The site on this Bacillota post-transcriptional regulator posed a mixed chemical problem. Its helices and adjoining loops set aromatic and aliphatic side chains beside charged ones, so a nanobody had to cover nonpolar surface without leaving polar groups buried and unpaired.

Target sequence: MTKEEIWEMTLPRYLRNDIEAYVKGVEENSSLLDCLWGEVYGSINSALYSYVISDEQARFLRKKYLGINLEDDEHVD

Starting nanobody, the first baseline: QLQLVESGGGLVQAGGSMRLSCAASRNVNKNFVGWHRQAPGKQRELVAKIIAVFTNYADSVKGRFTISRDNTKNTVYLQMNSLKVEDTAVYYCAARRPMREKEYWGQGTQVTVSS

This is the structural model for those sequences.
């Protein structure tokens, strides 16, 4: 396991649970993928804004699980 | 405004291999990208899906097909091994952003597996 994977085991349960549910949903082609994706995105933000993870750690999770390479350049509203 | 172009289809004998390419007009890492197929007289079915580094496969192709991505070329591949006659179909690439309804489709590429 990489150092990042070991660190992921120490993430808050709410975030780990959301990640696990999302990964399982992708593996099963779940009809709930949009909701599962959104829950991961929201839980990463919660961890970031409560200072549980750093900005760099949030970007790592967004890239790894959600495919987001740069924060929201294409999501401007 | 996202354009998808499939290529790599053709005629192949059973037991053979073939790789399909789906070239995207821009980066699709944020998208759910899937390969679908439609055989004559059948409904279109999902064959394989990729988002980020995670993948999903239909039971009928597990162990034989591999979906992958080359981000430097904005291209998603479907490597098809141990091909069977029942794999004969038009194969389509499709992409959709999570939380969005707009789905983008390619024109399809014919794969014909002869015995």
């Amino acid at each position: 396991m990489t150092k990042e994977e070991i660190w992921e085991m120490t993430l808050p349960r709410y975030l780990r649970n959301d990640i696990e549910a999302y990964v399982k949903g992708v593996e099963e082609n779940s009809s709930l993928l949009d909701c599962l994706w959104g829950e991961v995105y929201g839980s990463i933000n919660s961890a970031l804004y409560s200072y549980v993870i750093s900005d760099e750690q949030a970007r790592f999770l967004r890239k790894k699980y959600l495919g987001i390479n740069l924060e929201d350049d294409e999501h401007v509203d | 405004q996202l354009q998808l172009v499939e290529s790599g289809g053709g005629l192949v004998q059973a037991g053979g291999s073939m790789r399909l390419s789906c070239a995207a007009s821009r980066n699709v890492n944020k998208n759910f990208v899937g390969w679908h197929r439609q055989a004559p007289g059948k409904q279109r079915e999902l064959v394989a899906k990729i988002i980020a580094v995670f993948t999903n496969y239909a039971d009928s192709v597990k162990g034989r097909f591999t979906i992958s991505r080359d981000n430097t070329k904005n291209t998603v591949y479907l490597q098809m091994n141990s091909l069977k006659v029942e794999d004969t179909a038009v194969y389509y690439c499709a992409a959709r952003r999570p939380m969005r309804e707009k789905e983008y489709w390619g024109q399809g590429t014919q794969v014909t597996v002869s015995s």

All structures and outcomes were computed, and none was confirmed by experiment. Residues were numbered sequentially along each chain, without an antibody numbering scheme.

## Mutant 1

N27→L, T55→F and M99→H, placed in the baseline, shifted predicted binding very unfavorably. No reliable complex was modelled. In CDR3, M99 had rested against target D34 and W37 and hydrogen-bonded to D34 through its backbone, while binder N27 and T55 made little or no contact. Loss of the flexible, nonpolar methionine was a plausible but unisolated cause.

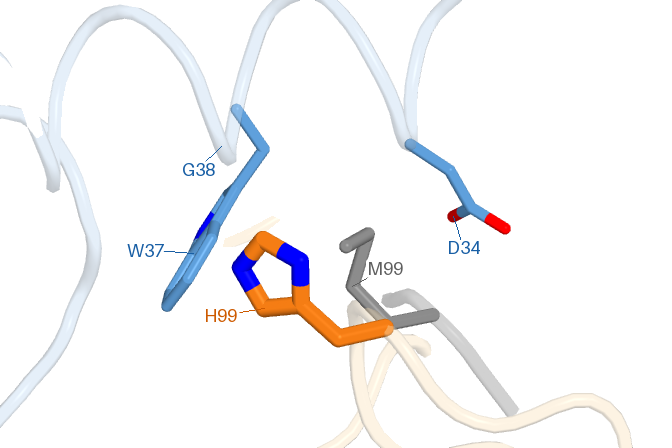
M99→H beside target D34, W37 and G38, with the old side chain gray, the new one orange and target residues blue. Here and below, any dashes link polar atoms that lie close in one sampled model; only those that persist from model to model count as bonds in the text.

## Mutant 2

The A52→Q, P98→A, M99→R mutant lost much of its predicted affinity and could not be placed with confidence. Binder P98 and M99 had both covered target W37, and A52 had grazed the target's K63–G67 stretch. Less nonpolar cover for the indole, or crowding at position 52, may have been responsible.

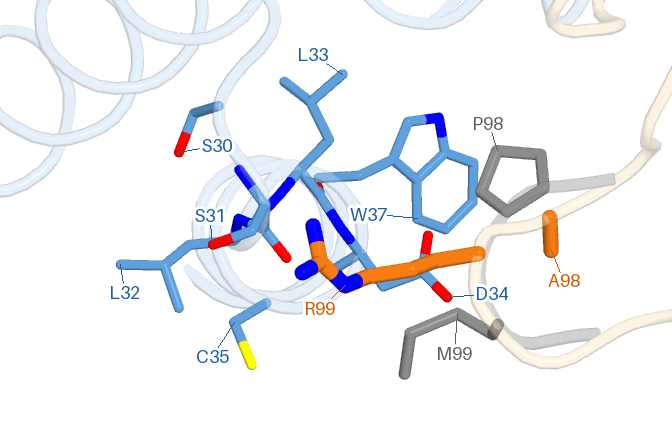
M99→R and P98→A, laid onto the baseline pose, near target L33, D34 and W37.

## Mutant 3

With N27→R and A52→K, the modelled interaction was severely undermined, leaving no dependable pose. Binder N27 had lacked a steady partner, but A52 lay near target K63 and K64, where a lysine could have brought both crowding and charge repulsion.

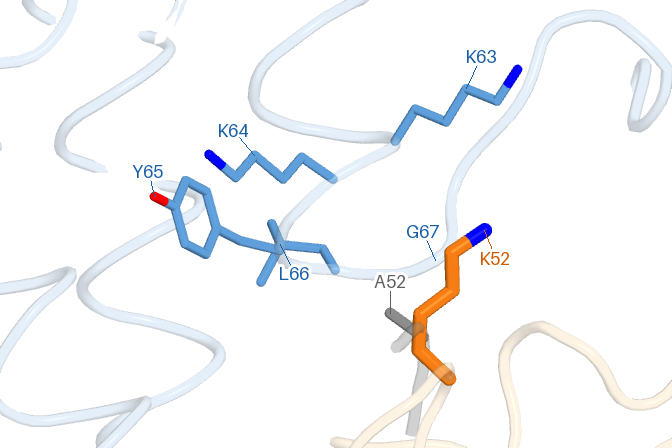
A52→K beside target K63 through G67.

## Mutant 4

P98→M alone shifted predicted binding sharply for the worse, and the binder's placement became uncertain. Proline had lain against target W37. Since methionine is also nonpolar, the position probably depended on proline's compact ring or its restraint of the CDR3 backbone.

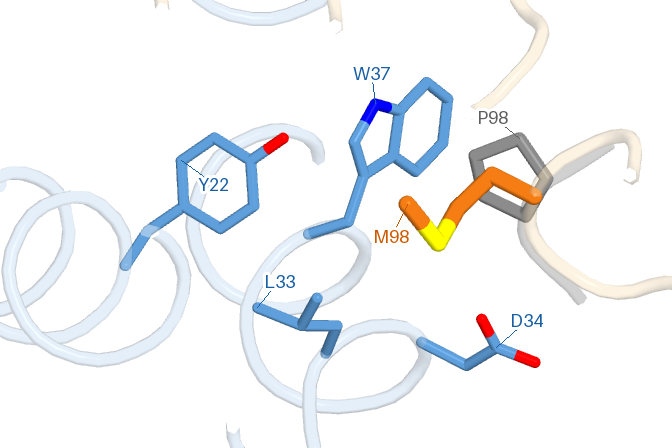
P98→M near target Y22, L33, D34 and W37.

## Mutant 5

The I51→R, N56→Q mutant suffered a large loss of predicted affinity, with no credible complex. In CDR2, I51 had contacted target V26, while N56 had met target E27 and N29 and hydrogen-bonded to the E27 backbone. A charged arginine seemed a poor partner for valine, though it was not tested separately.

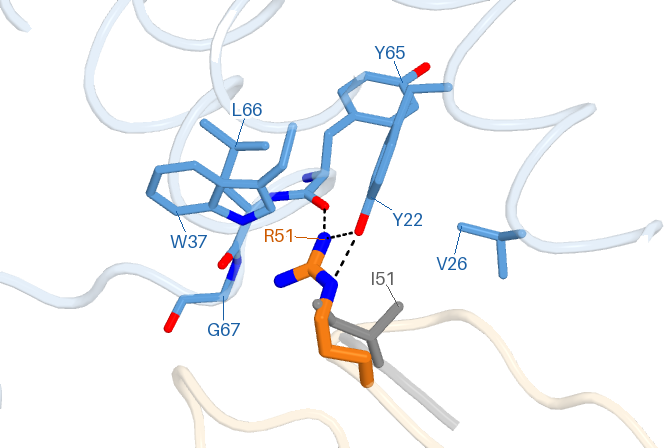
I51→R among target Y22, V26, W37 and Y65.

## Mutant 6

Owing to K49→N and F54→D, the computed interaction was greatly weakened and its geometry left unresolved. Binder K49 had hydrogen-bonded to target N29, and F54 had nestled against target V23, V26 and Y65. Asparagine may have lacked the reach, and aspartate would be costly to bury in that nonpolar patch.

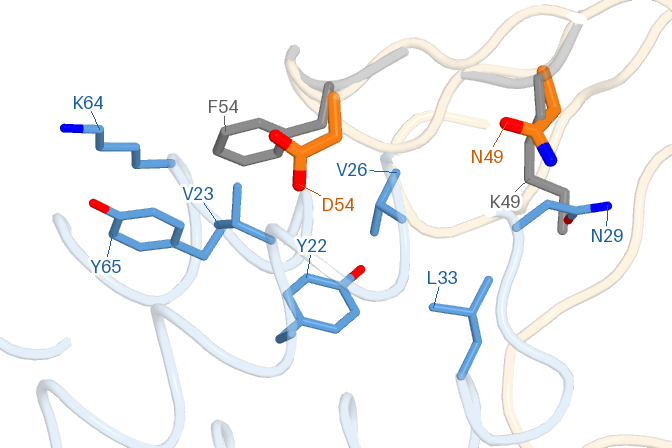
F54→D and K49→N, laid onto the baseline pose, near target V23, V26, N29 and Y65.

## Mutant 7

F54→Y and P98→Y moved predicted binding far in the unfavorable direction. No trustworthy pose remained. As in mutant 4, taking proline away from target W37 could have sufficed, so the effect of a new hydroxyl near target V23, V26 and Y65 stayed unknown.

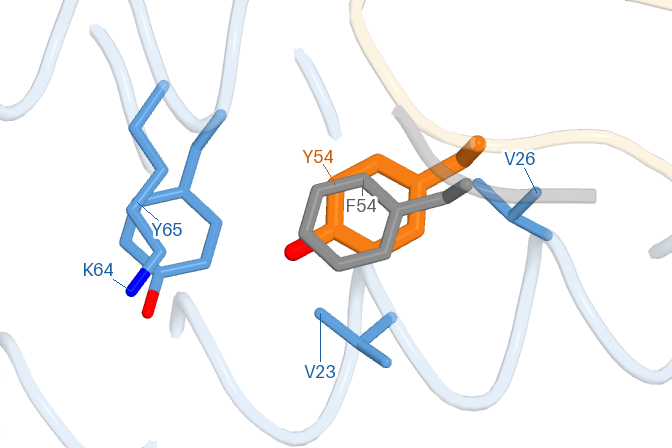
F54→Y beside target V23, V26, K64 and Y65.

## Mutant 8

The N56→G mutant gained greatly in predicted affinity and became the baseline. Glycine gave up the hydrogen bond to the target E27 backbone and only brushed the surface. Binder K49 now reached target L33, and the binder Y57 backbone hydrogen-bonded to target N29, although the binder's own N29 lost its packing against target G67. Removing the side chain probably let CDR2 settle more comfortably.

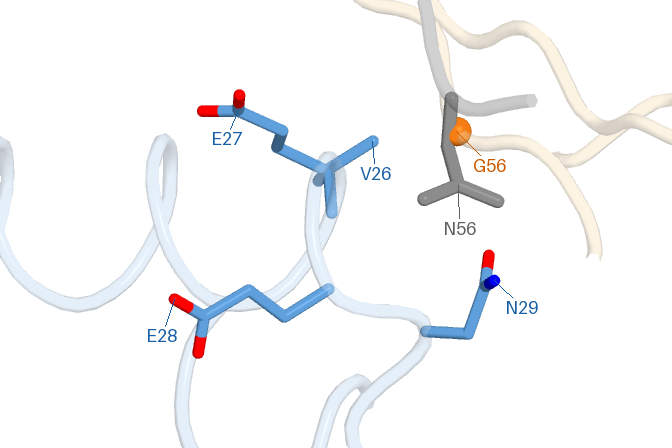
N56→G beside target V26, E27, E28 and N29.

## Mutant 9

Through R26→Y, F54→W and T55→I, the predicted interaction was reinforced, and all three were carried forward. Binder Y26 exchanged a salt bridge with target D77 for packing against H75 and D77, with hydrogen bonds to D77 and the V76 backbone. W54 kept phenylalanine's partners and added target K64, including a hydrogen bond to its backbone. I55 remained peripheral, and binder K49 lost its hydrogen bond to target N29. No single mutation could be credited.

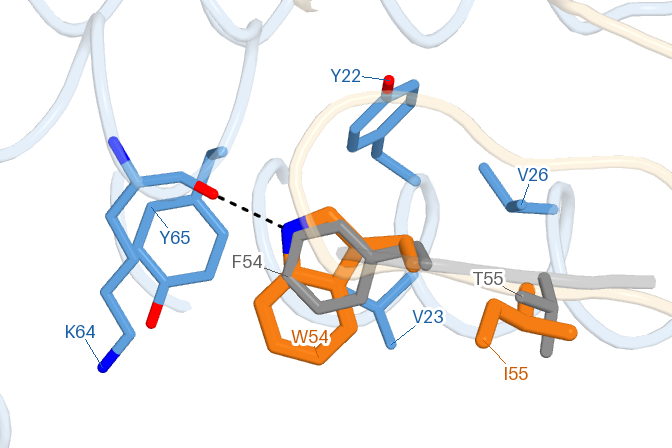
F54→W and T55→I near target V23, V26, K64 and Y65.

## Mutant 10

The Y26→R, N29→S, W54→F mutant lost considerable predicted affinity. R26 only skimmed the target's C-terminal tail, and F54 gave up target K64. Binder S29 kept the hydrogen bond to the target G67 backbone and added one to N69, but no longer packed against G67. Binder K49 traded target L33 for a bond to the V26 backbone, and binder Y57 released target N29. The new polar contacts apparently did not offset the losses.

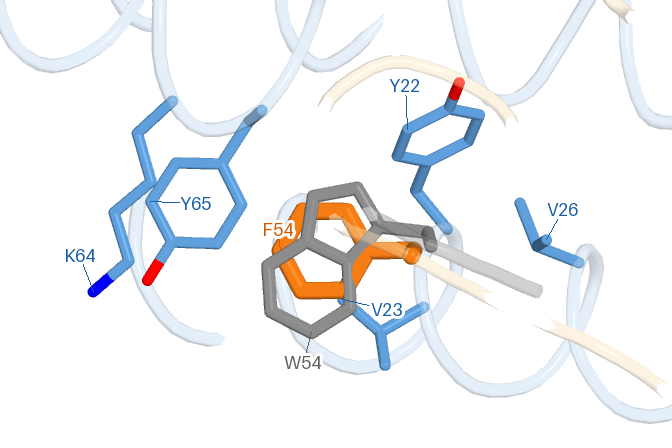
W54→F beside target V23, V26, K64 and Y65.

## Mutant 11

P98→F badly undermined the modelled interaction, and no convincing pose emerged. An aromatic ring might have stacked on target W37, yet it failed to replace proline there, again suggesting that loop shape mattered more than nonpolar area.

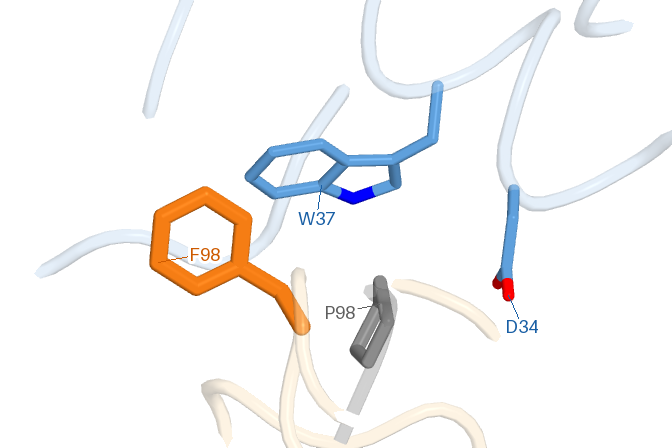
P98→F beside target D34 and W37.

## Mutant 12

R96→N and Y104→W, introduced into the baseline, shifted expected binding very unfavorably, without a reliable complex to inspect. Binder R96 had formed a salt bridge with target D34, and Y104 had leaned on target D77. Short, neutral asparagine could not preserve the ion pair, a likely cause, though the larger ring may have contributed.

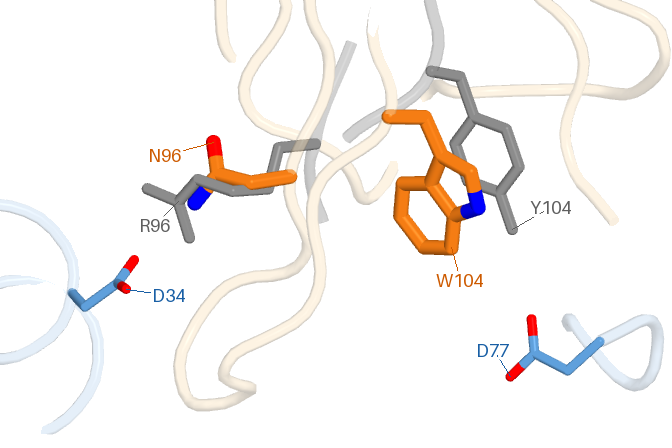
R96→N and Y104→W with target D34 and D77.

## Mutant 13

The N29→H, K49→R mutant fell steeply in predicted affinity and had no well-defined placement. Binder N29 had hydrogen-bonded to the target G67 backbone, while K49 had fitted against target V26, N29 and L33. Arginine kept the charge, so bulk or hydrogen-bond geometry at either position may have been at fault.

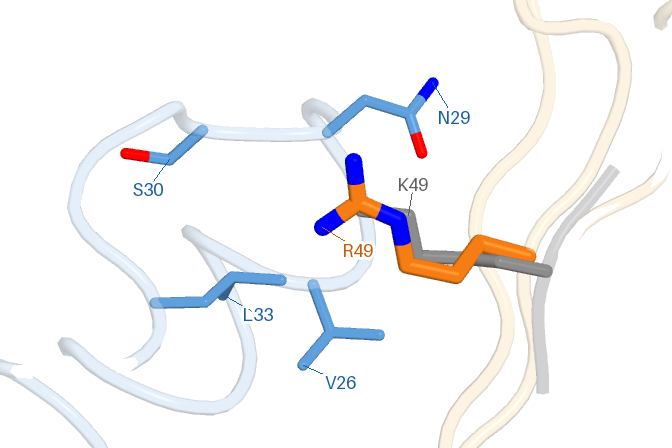
K49→R near target V26, N29, S30 and L33.

## Mutant 14

With Y26→R and W54→L, the computed interaction was reinforced, giving a new baseline. Binder R26 made no lasting contact. L54 lost target K64 but retained V23, V26 and Y65 and reached Y22. Binder F32 also met target Y22, A52 settled against target Y65, and K49 regained its hydrogen bond to target N29 as Y57 lost its own. The smaller, branched leucine may have allowed closer seating, although the two mutations were not separated.

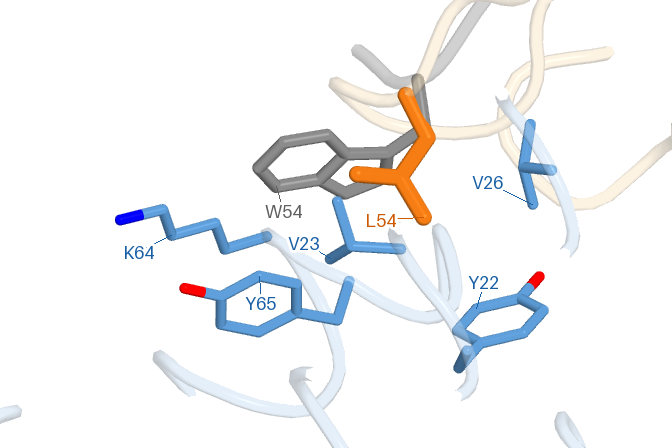
W54→L among target Y22, V23, V26, K64 and Y65.

## Mutant 15

A52→M and L54→Q shifted predicted binding strongly for the worse. M52 contacted target G67 in place of Y65 and L66, and Q54 kept the target valines but lost Y22 and Y65. Hydrogen bonds from binder N29 and V53 to the target backbone disappeared, as did the contact of F32 with target Y22. Bulk at 52 and polarity at 54 could each have disturbed the fit.

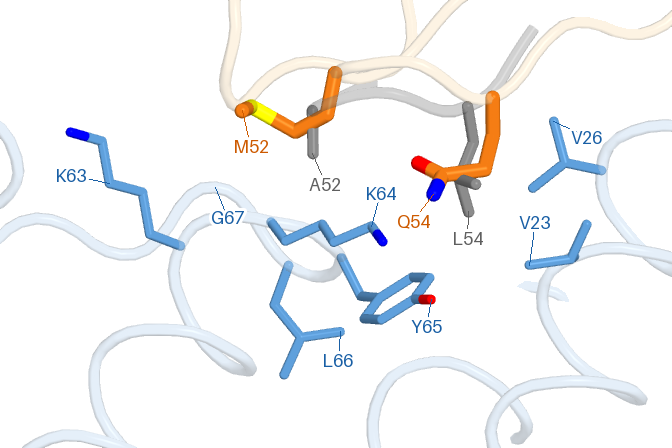
L54→Q and A52→M near target V23, V26, Y65, L66 and G67.

## Mutant 16

The G56→K mutant lost a great deal of predicted affinity. Like the original asparagine, lysine touched target E27 and N29 and hydrogen-bonded to the E27 backbone. Meanwhile CDR1 contacts shifted: binder N29 lost its hydrogen bond to target G67, K30 moved from target G67 to I68, and F32 left target Y22. The local gain seemed to come at the expense of overall seating.

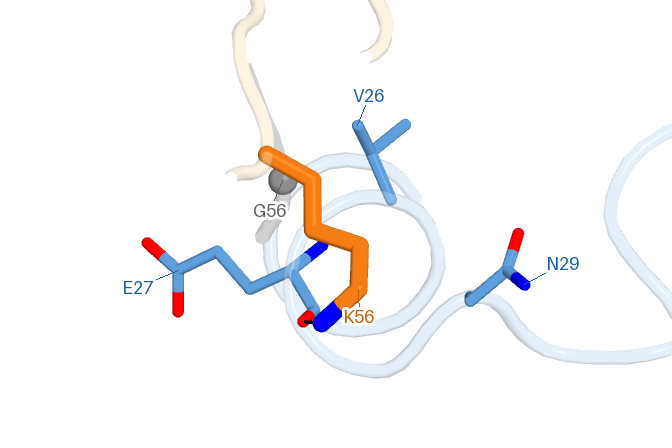
G56→K beside target V26, E27 and N29.

## Mutant 17

Owing to I55→T, G56→L and M99→F, the predicted interaction was undermined, and the baseline stood. T55 stayed marginal, L56 pressed against target V26 and N29, and F99 kept target D34 but exchanged W37 for G38. Binder F32 swapped target Y22 for W37, and N27 gained a hydrogen bond to target D72. The CDR1 links to target G67 lost in mutant 16 were lost again, which pointed tentatively to position 56.

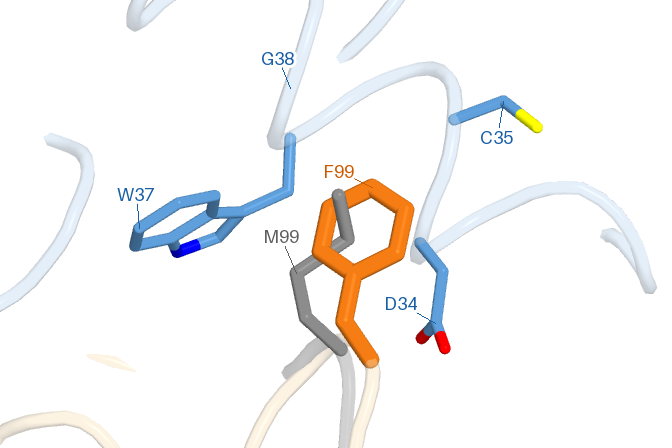
M99→F near target D34, C35, W37 and G38.

## What the predictions favored

Mutant 14 was the best design, far ahead of the start in predicted binding and with a confidently modelled interface. It carried F54→L, T55→I and N56→G.

Final sequence: QLQLVESGGGLVQAGGSMRLSCAASRNVNKNFVGWHRQAPGKQRELVAKIIAVLIGYADSVKGRFTISRDNTKNTVYLQMNSLKVEDTAVYYCAARRPMREKEYWGQGTQVTVSS

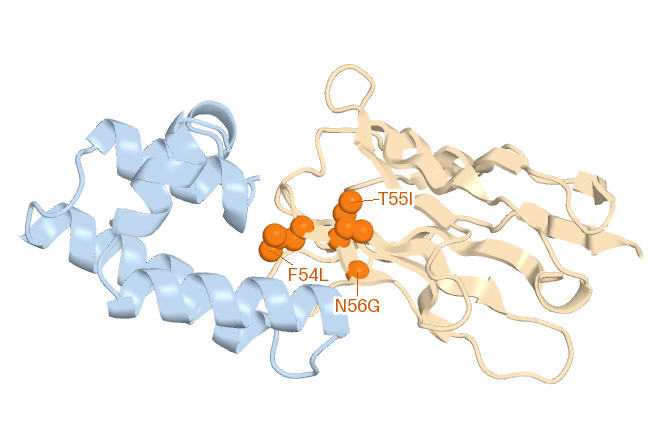
The final complex, with the target pale blue, the binder pale orange and side chains that differ from the start as orange spheres.

In CDR2, the predictions favored nonpolar cover for target Y22, V23, V26 and Y65, supplied by binder L54, I51 and a small A52. Glycine at 56 was the only benefit shown by a lone mutation. In CDR3, they favored P98 and M99 against target W37, with R96 paired to target D34. Binder F32 packed against target Y22 and L33, while hydrogen bonds joined binder K49 to target N29, and binder N29, K30 and V53 to the target backbone at G67, D72 and K64, respectively.

The clearest things to avoid were replacing P98 and putting a side chain at 56, even one that made a hydrogen bond. Combined mutations argued less firmly against bulk at 52, charged or strongly polar groups at 51, 54 and 99, and loss of the positive charge at 96.